# Fitting a minibinder to a DUF3240 protein

The starting design is a 94-residue minibinder of strands, helices and loops, with no well-defined predicted position on its target, a DUF3240 domain-containing protein from Gammaproteobacteria. All structures and binding effects described here are computed, and none is measured.

Target sequence: MNPDLQQLTLVFPDELEGPVLDALGAIAPEQPYTLLHATGHGRDFAAASSRERVRGQVGRRVLWLVAPVGELTTLIGALRERIHSRDLVWWRAPVAAFGDFS

Starting binder sequence: SKILEIIIYTKKDGESNPPPSEIKIPEKNIKKLLKISEEKLKKNGVKGKVSIVEREVNGKKRDALRLELEVDSFDENVQEALSGIFQAALALMS

The two are predicted to dock like this:
Amino acid sequence: MNPDLQQLTLVFPDELEGPVLDALGAIAPEQPYTLLHATGHGRDFAAASSRERVRGQVGRRVLWLVAPVGELTTLIGALRERIHSRDLVWWRAPVAAFGDFS
Amino acid sequence: SKILEIIIYTKKDGESNPPPSEIKIPEKNIKKLLKISEEKLKKNGVKGKVSIVEREVNGKKRDALRLELEVDSFDENVQEALSGIFQAALALMS
């Protein structure tokens, strides 16, 4: 367990990708992150557009990154100021191990 | 119930046109990620299926890991499972 490092995960509708990435770039331009595309089926945990409801699929993005606790606290606070959406879900998790292969 | 589908693509060594996702797993590691992902779902009681599927990207077929999770909410069990899977995927990218 590395108590100084945490993983931040964000799940949000694909329409918020631009705003989320713009905010991240403004707040922490050098922060590495990973972005995944996902699809929800059935009745999702977030509201869907009329088109998505007809198709039965809801487009989602999953963005995650690892950073020290203090940096994540600052980042989350700044993201909250820039993005006001009930459809963005986030959480933090402890990181057991983290490194790169450089 | 709600199904959340997540696709994690593989890449070949030295590939100049990789899959569209930011996480790209070398083909040699996809089975390791599958096993770890199954363990994380099981450990956390998250219902779902993890499989290796073939996907077409830019007219070319390649293997990918498919996560199909039964998610009613992003509770602590789902959060822990997904966080663990993504940490493993990052560790297996090279």

Each round edits the reference, meaning the best binder so far, and is judged against it.

## The second helix and a loop

Round 1 tests F86M in the binder's second helix, where the uncertain placement leaves F86 without assignable partners. If the edit is introduced, the predicted verdict for binding is essentially no change. The variant also lacks a reliable position, so contacts cannot distinguish the two side chains, and phenylalanine stays.

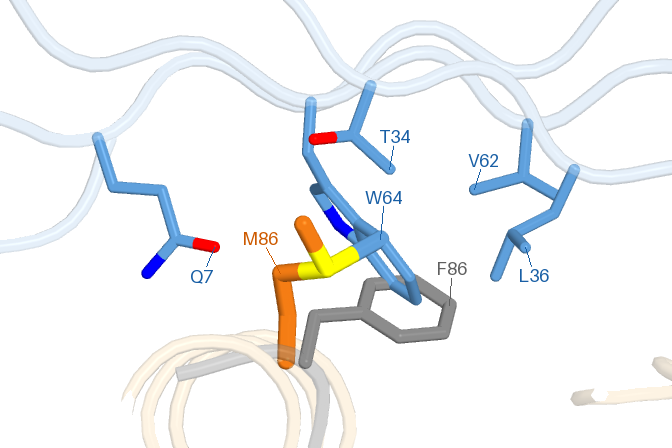
F86M is shown with the old side chain in gray, the new one in orange, and target Q7, T34, L36, V62 and W64 in blue. Here and below, any dashes link polar atoms that lie close in one sampled model; the text follows the consensus of the predictions, so the two can differ.

In round 2 the binder is altered by I23E, at a loop residue whose partners are likewise unknown. Its predicted grip is thereby loosened, and the edit is dropped. Placement remains uncertain, so no contact explains the cost of exchanging a hydrophobic side chain for a charged one.

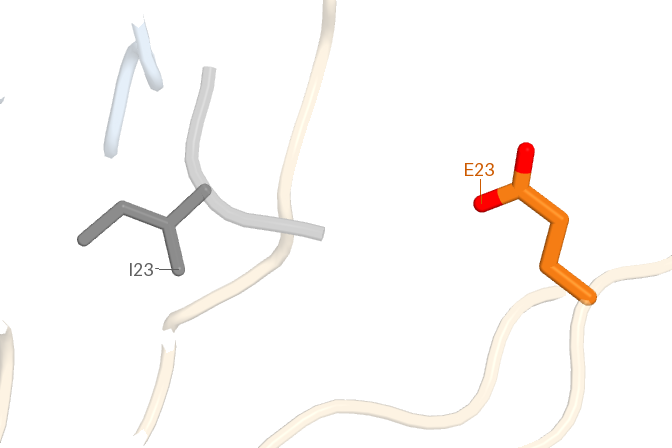
I23E is shown with the old binder laid onto the new pose and no target residue near enough to draw.

## The first strand and the target's loop

Round 3 tests K2S in the first strand, where binder K2 has no assignable contacts. The edit renders the binder more potent in predicted binding, and the variant becomes the reference. The complex now has a defined arrangement, with binder S2 against target F45. A small polar side chain probably fits beside this target loop more easily than a long lysine.

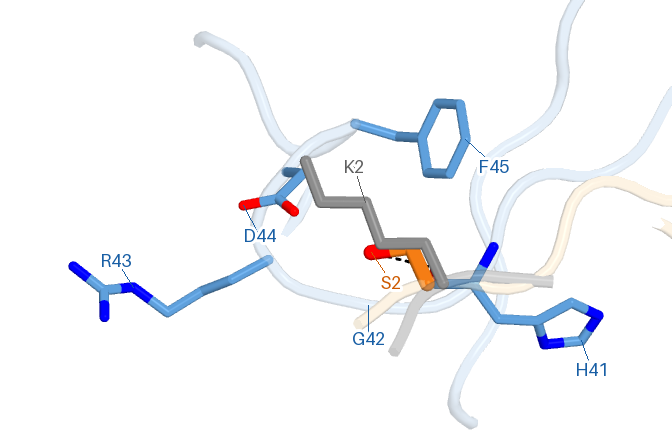
K2S is shown beside target H41, G42, R43, D44 and F45.

## Around target D44, F45 and W91

Round 4 tests D72S/Q79K. Binder D72, in a loop, lies near the similarly negative target D44, while binder Q79, in the second helix, rests on target W91 and makes a backbone hydrogen bond to it. The variant's computed affinity is higher than the reference's, and both edits are carried forward.

Binder S72 only grazes target D44, binder K79 rests on target W91 without the hydrogen bond, and binder I23 gains contact with target L36. Serine plausibly relieves charge repulsion, and lysine can lay its carbon chain and positive tip against an aromatic ring. This round cannot divide the credit between them.

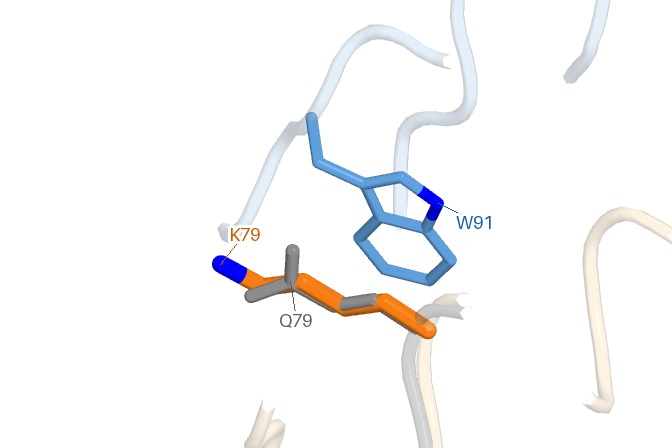
Q79K is shown with target W91.

Round 5 tests K79D, replacing the lysine that lies on target W91. If this edit is introduced, the predicted verdict is severe impairment, so K79 stays. The binder loses its defined placement. Aspartate is short and negative, and presumably offers the tryptophan ring neither lysine's reach nor its favorable charge.

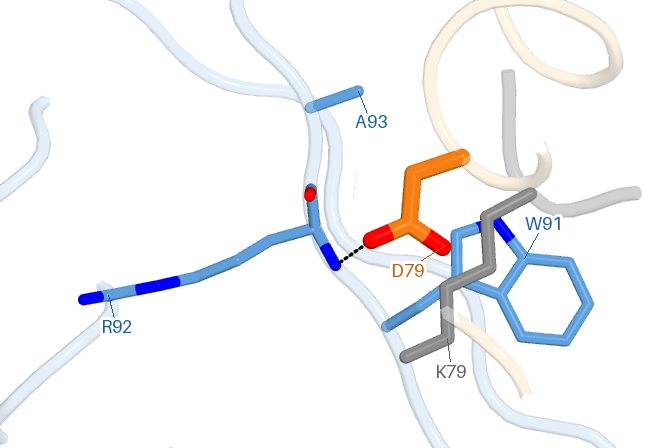
K79D is shown with target W91, R92 and A93.

In round 6 the binder is altered by V71M in its third strand, where valine only brushes target D44 and F45. Its modelled grip is thereby tightened, and M71 joins the reference. Methionine packs against target F45, and binder E5 gains a hydrogen bond to target H41. The longer, flexible side chain seems to span a gap that valine leaves open.

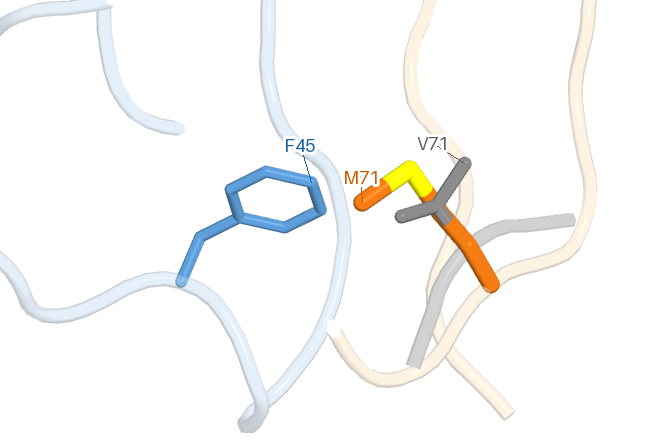
V71M is shown with target F45.

## Along the target's strands

Round 7 tests I23M/K24P/V57F/M93Q. Binder I23 lies against target T34, L36 and W64. Its loop neighbor K24, second-strand V57 and M93 near the binder's C terminus have no lasting target contacts. The set renders the binder more potent in predicted binding, and all four edits are kept.

Binder P24 now sits on target T34 and L36, while the other three new residues make no persistent contact. Binder I6 gains packing with target A38, binder P20 meets target L35, and binder S21 forms a backbone hydrogen bond with target Y33. The bond from binder E5 to target H41 disappears. Proline restricts the backbone and may shape the loop to follow the target's strand, although this round isolates none of the edits.

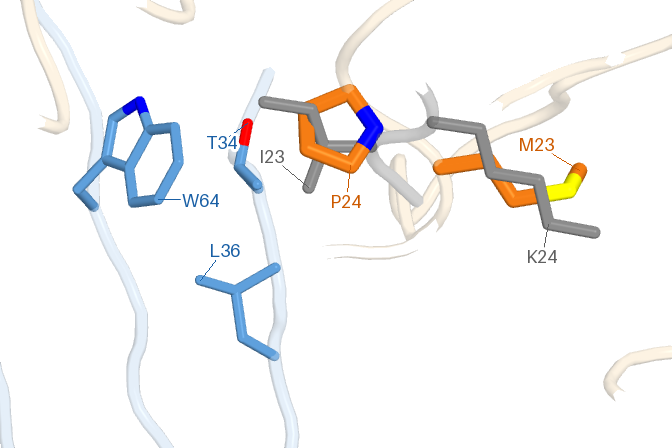
I23M and K24P are shown with target T34, L36 and W64.

Round 8 tests S2A/I3K/E5D/L90A. Binder S2 nestles against target G42, D44 and F45, hydrogen bonding to D44 and to the backbone of R43 and D44. Binder I3 and E5 pair through their backbones with target H41 and T39, respectively, and the isoleucine also packs against the histidine. Binder L90, in the second helix, scarcely reaches target V66. The variant's predicted affinity is far lower than the reference's, and it is discarded.

Both backbone pairings survive, and binder A90 meets target W64. Binder A2 still touches target G42 and F45 but makes none of serine's hydrogen bonds. Binder I6 leaves target A38 and binder P20 leaves target Y33 and L35, while binder S83 and Q87 gain contacts with target Q7 and V95. The missing hydroxyl is a plausible cost, but any of the four edits may contribute.

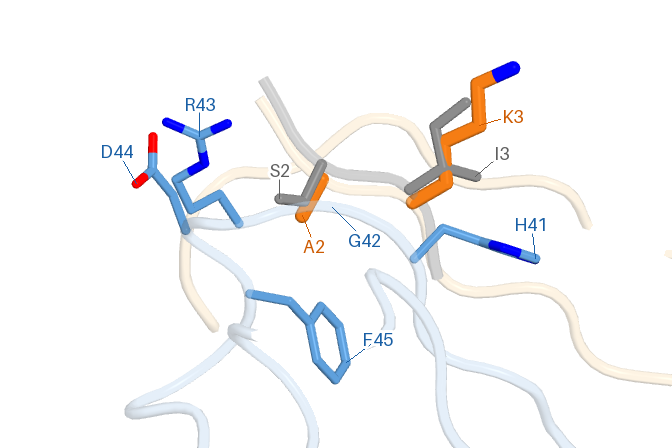
S2A and I3K are shown with target H41, G42, R43, D44 and F45.

## The surface around target W91

Round 9 tests K79L, again replacing the lysine on target W91. With leucine introduced, the computed verdict is severe impairment, and the reference stands. The variant has no dependable placement. Leucine is generally a reasonable partner for tryptophan, so hydrophobicity alone appears insufficient here.

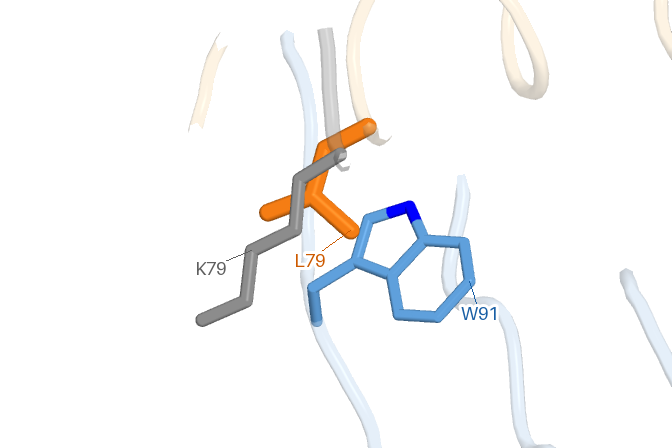
K79L is shown with target W91.

In round 10 the binder is altered by K79L/L90F, changing both that lysine on target W91 and the leucine at the fringe of target V66. Its predicted grip is greatly loosened, and neither edit is kept. Again no clear arrangement emerges. The larger residue at binder position 90 fails to rescue K79L, but its own effect is unknown.

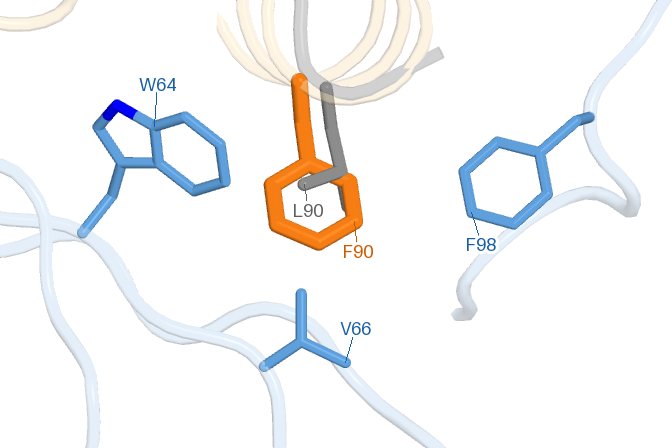
L90F is shown with target W64, V66 and F98.

Round 11 tests F74W at a binder loop residue that packs against target V11, V89 and W91. The edit renders the binder less potent in predicted binding, so F74 remains.

Tryptophan touches the same residues, and binder E5 and Q87 gain contacts with target H41 and V95. However, the contacts gained in round 7 by binder I6, P20 and S21, with target A38, L35 and Y33, are lost. The bulkier ring may shift the whole binder enough to disturb its fit along the target's strands.

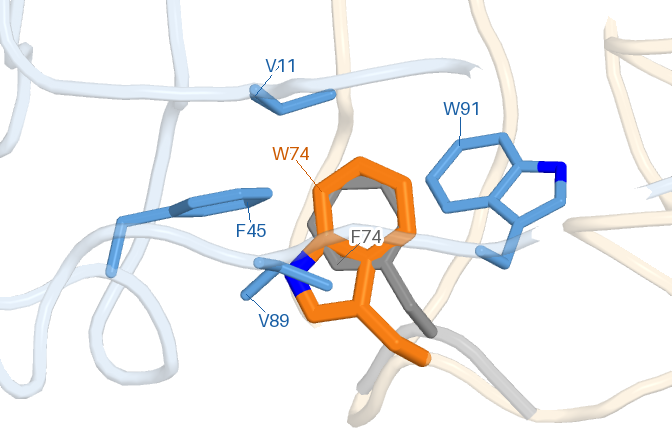
F74W is shown with target V11, F45, V89 and W91.

Round 12 tests K79V, putting a short, branched side chain in place of the lysine on target W91. The variant's expected affinity is lower than the reference's, and lysine is retained.

Valine still contacts target W91, and binder M23 reaches target T34 and W64, but binder I6, P20 and S21 lose the same contacts as in round 11. Lysine's length or charge may help seat the binder. The contacts do not explain why valine costs less than leucine.

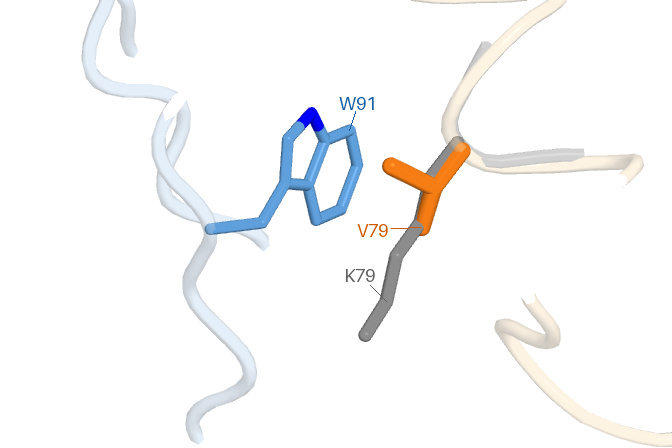
K79V is shown with target W91.

## The first strand and the flanking loops

Round 13 tests S2K, restoring the original lysine where serine touches target G42, D44 and F45 and hydrogen bonds to target R43 and D44. If this reversal is introduced, the predicted verdict is severe impairment, so S2 stays.

Lysine keeps only the contact with target F45, and new packing between binder Q87 and target V95 does not compensate. Together with rounds 3 and 8, this suggests that the target loop favors a side chain that is both small and able to hydrogen bond.

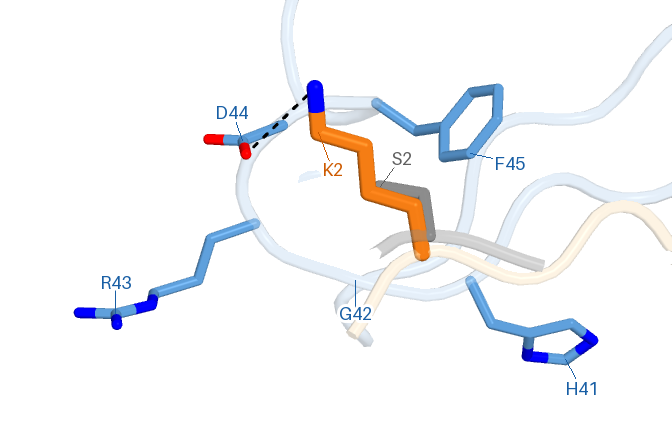
S2K is shown with target H41, G42, R43, D44 and F45.

In round 14 the binder is altered by P24A, replacing the proline that sits on target T34 and L36. Its computed grip is thereby loosened, and proline is retained.

Alanine makes no lasting contact. Binder P20 also comes away from target Y33 and L35, and binder I6 from target A38. This single edit supports a role for proline in round 7, probably through both direct packing and control of the loop's shape.

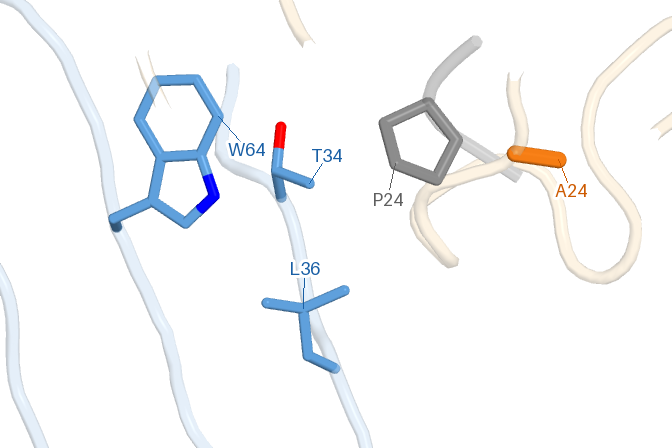
P24A is shown with target T34, L36 and W64.

Round 15 tests E22F/M71V/S72M/K79M. Binder E22, in a loop, forms a salt bridge with target R61. Binder M71 and K79 rest on target F45 and W91, respectively, and binder S72 skims target D44. The variant's modelled affinity is far lower than the reference's, and the set is rejected.

The binder can no longer be placed reliably. The edits remove a charge pair, undo round 6 and replace the lysine at position 79, so several losses may add together.

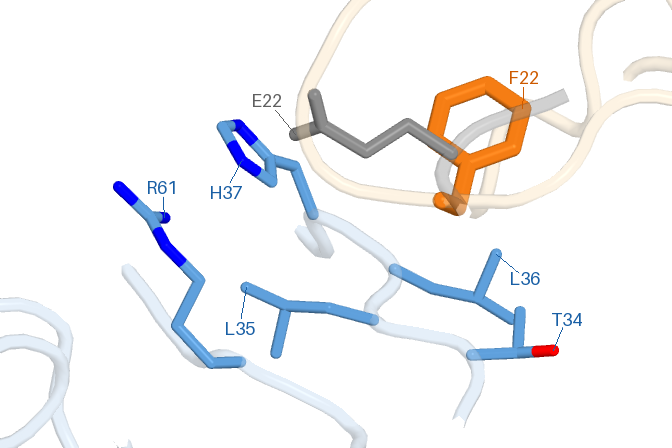
E22F is shown with target T34, L35, L36, H37 and R61.

Round 16 tests I3K/L4R in the first strand. Binder I3 packs against target H41 and pairs with its backbone, while binder L4 lies on target F45. The pair renders the binder far less potent in predicted binding and is dropped.

No settled arrangement remains. Adjacent positive side chains probably suit this closely packed strand poorly. Because binder K3 keeps its contacts in round 8, suspicion falls on L4R, but neither edit is tested alone.

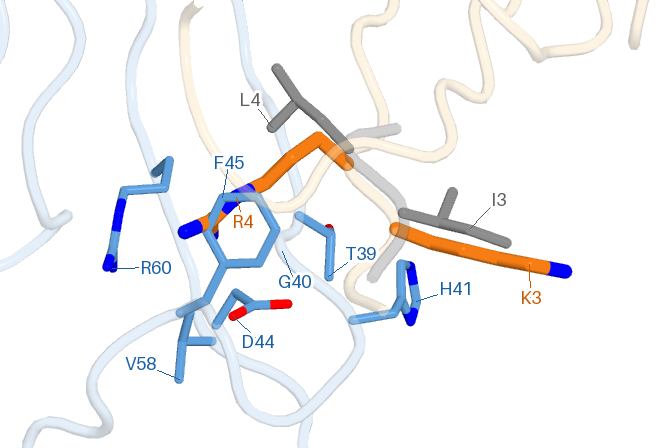
L4R and I3K are shown near target T39, H41, D44, F45 and R60, with the variant laid onto the earlier design's pose.

Round 17 tests P20E/E22V/S72D/K79I. Binder P20 lies on target Y33 and L35, binder E22 pairs with target R61, binder S72 grazes target D44, and binder K79 rests on target W91. If these edits are introduced, the predicted verdict is severe impairment, and the reference stands.

Binder E20 only brushes the proline's former partners, and binder V22 trades the salt bridge for a faint contact with target L35. Binder D72 again puts negative charge near target D44, while binder I79 still meets target W91. Binder I8 gains target L36, but binder S21 loses its backbone bonds to target Y33 and L35, and binder P24 leaves target T34. The loop seems to peel away, though no single edit can be blamed.

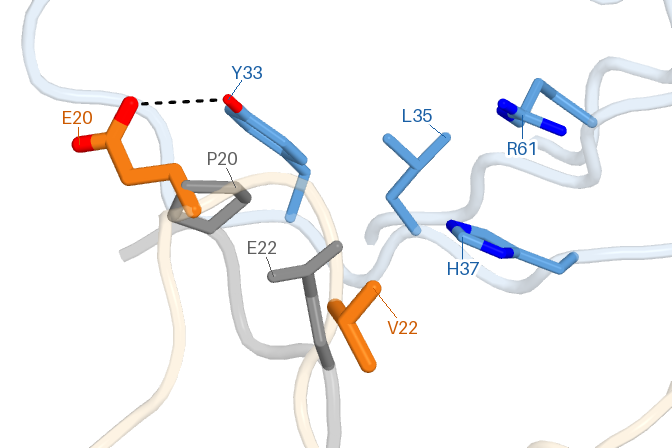
P20E and E22V are shown with target Y33, L35, H37 and R61.

## The whole interface

The best design is the reference established in round 7, carrying K2S/I23M/K24P/V57F/V71M/D72S/Q79K/M93Q. It is predicted to bind far better than the start, through a confidently modelled interface.

Final binder sequence: SSILEIIIYTKKDGESNPPPSEMPIPEKNIKKLLKISEEKLKKNGVKGKVSIVEREFNGKKRDALRLELEMSSFDENVKEALSGIFQAALALQS

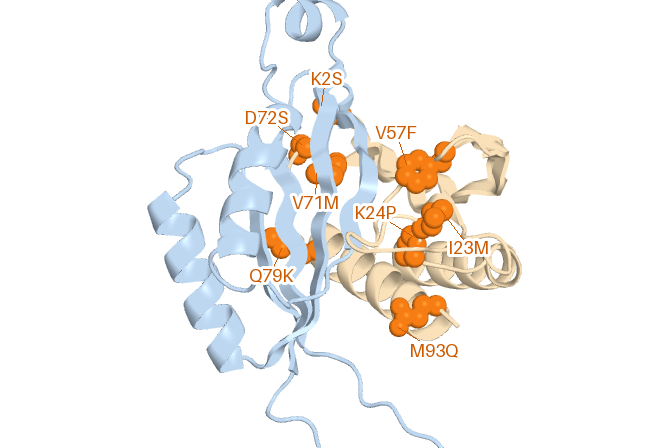
The final complex is shown with the target in pale blue, the binder in pale orange, and side chains that differ from the start as orange spheres.

The predictions favor a binder that pairs with the target's exposed backbone. Binder I3, E5 and I7 bond to target H41, T39 and H37, and binder S21 continues the pairing at target Y33 and L35. Alongside, hydrophobic binder I6 covers target L36, A38 and V62. The favored binder loop has prolines at positions 20 and 24 for packing and an acid at 22 facing target R61.

At the target's loop, the predictions favor a small hydrogen-bonding serine at binder position 2, hydrophobic L4 and M71 from the binder around target F45, and a neutral serine at binder position 72 near target D44.

Across the target's sheet, binder F74, K79 and L82 gather around target W91, to which binder S83 hydrogen bonds. Lysine outperforms every single replacement tried at binder position 79. Aromatic binder F86 covers target T9, L36, V62 and W64, and polar binder Q87 bonds to target Q7 and the backbone of target P94 and A96, although neither is varied in this arrangement.

The predictions argue against lysine at binder position 2, alanine at 24, a larger ring at 74, and acidic or branched hydrophobic residues at 79. Less certainly, because the evidence comes from combined edits, they also disfavor positive charges at 3 and 4 together, loss of the acid at 22, and an acid at 20 or 72.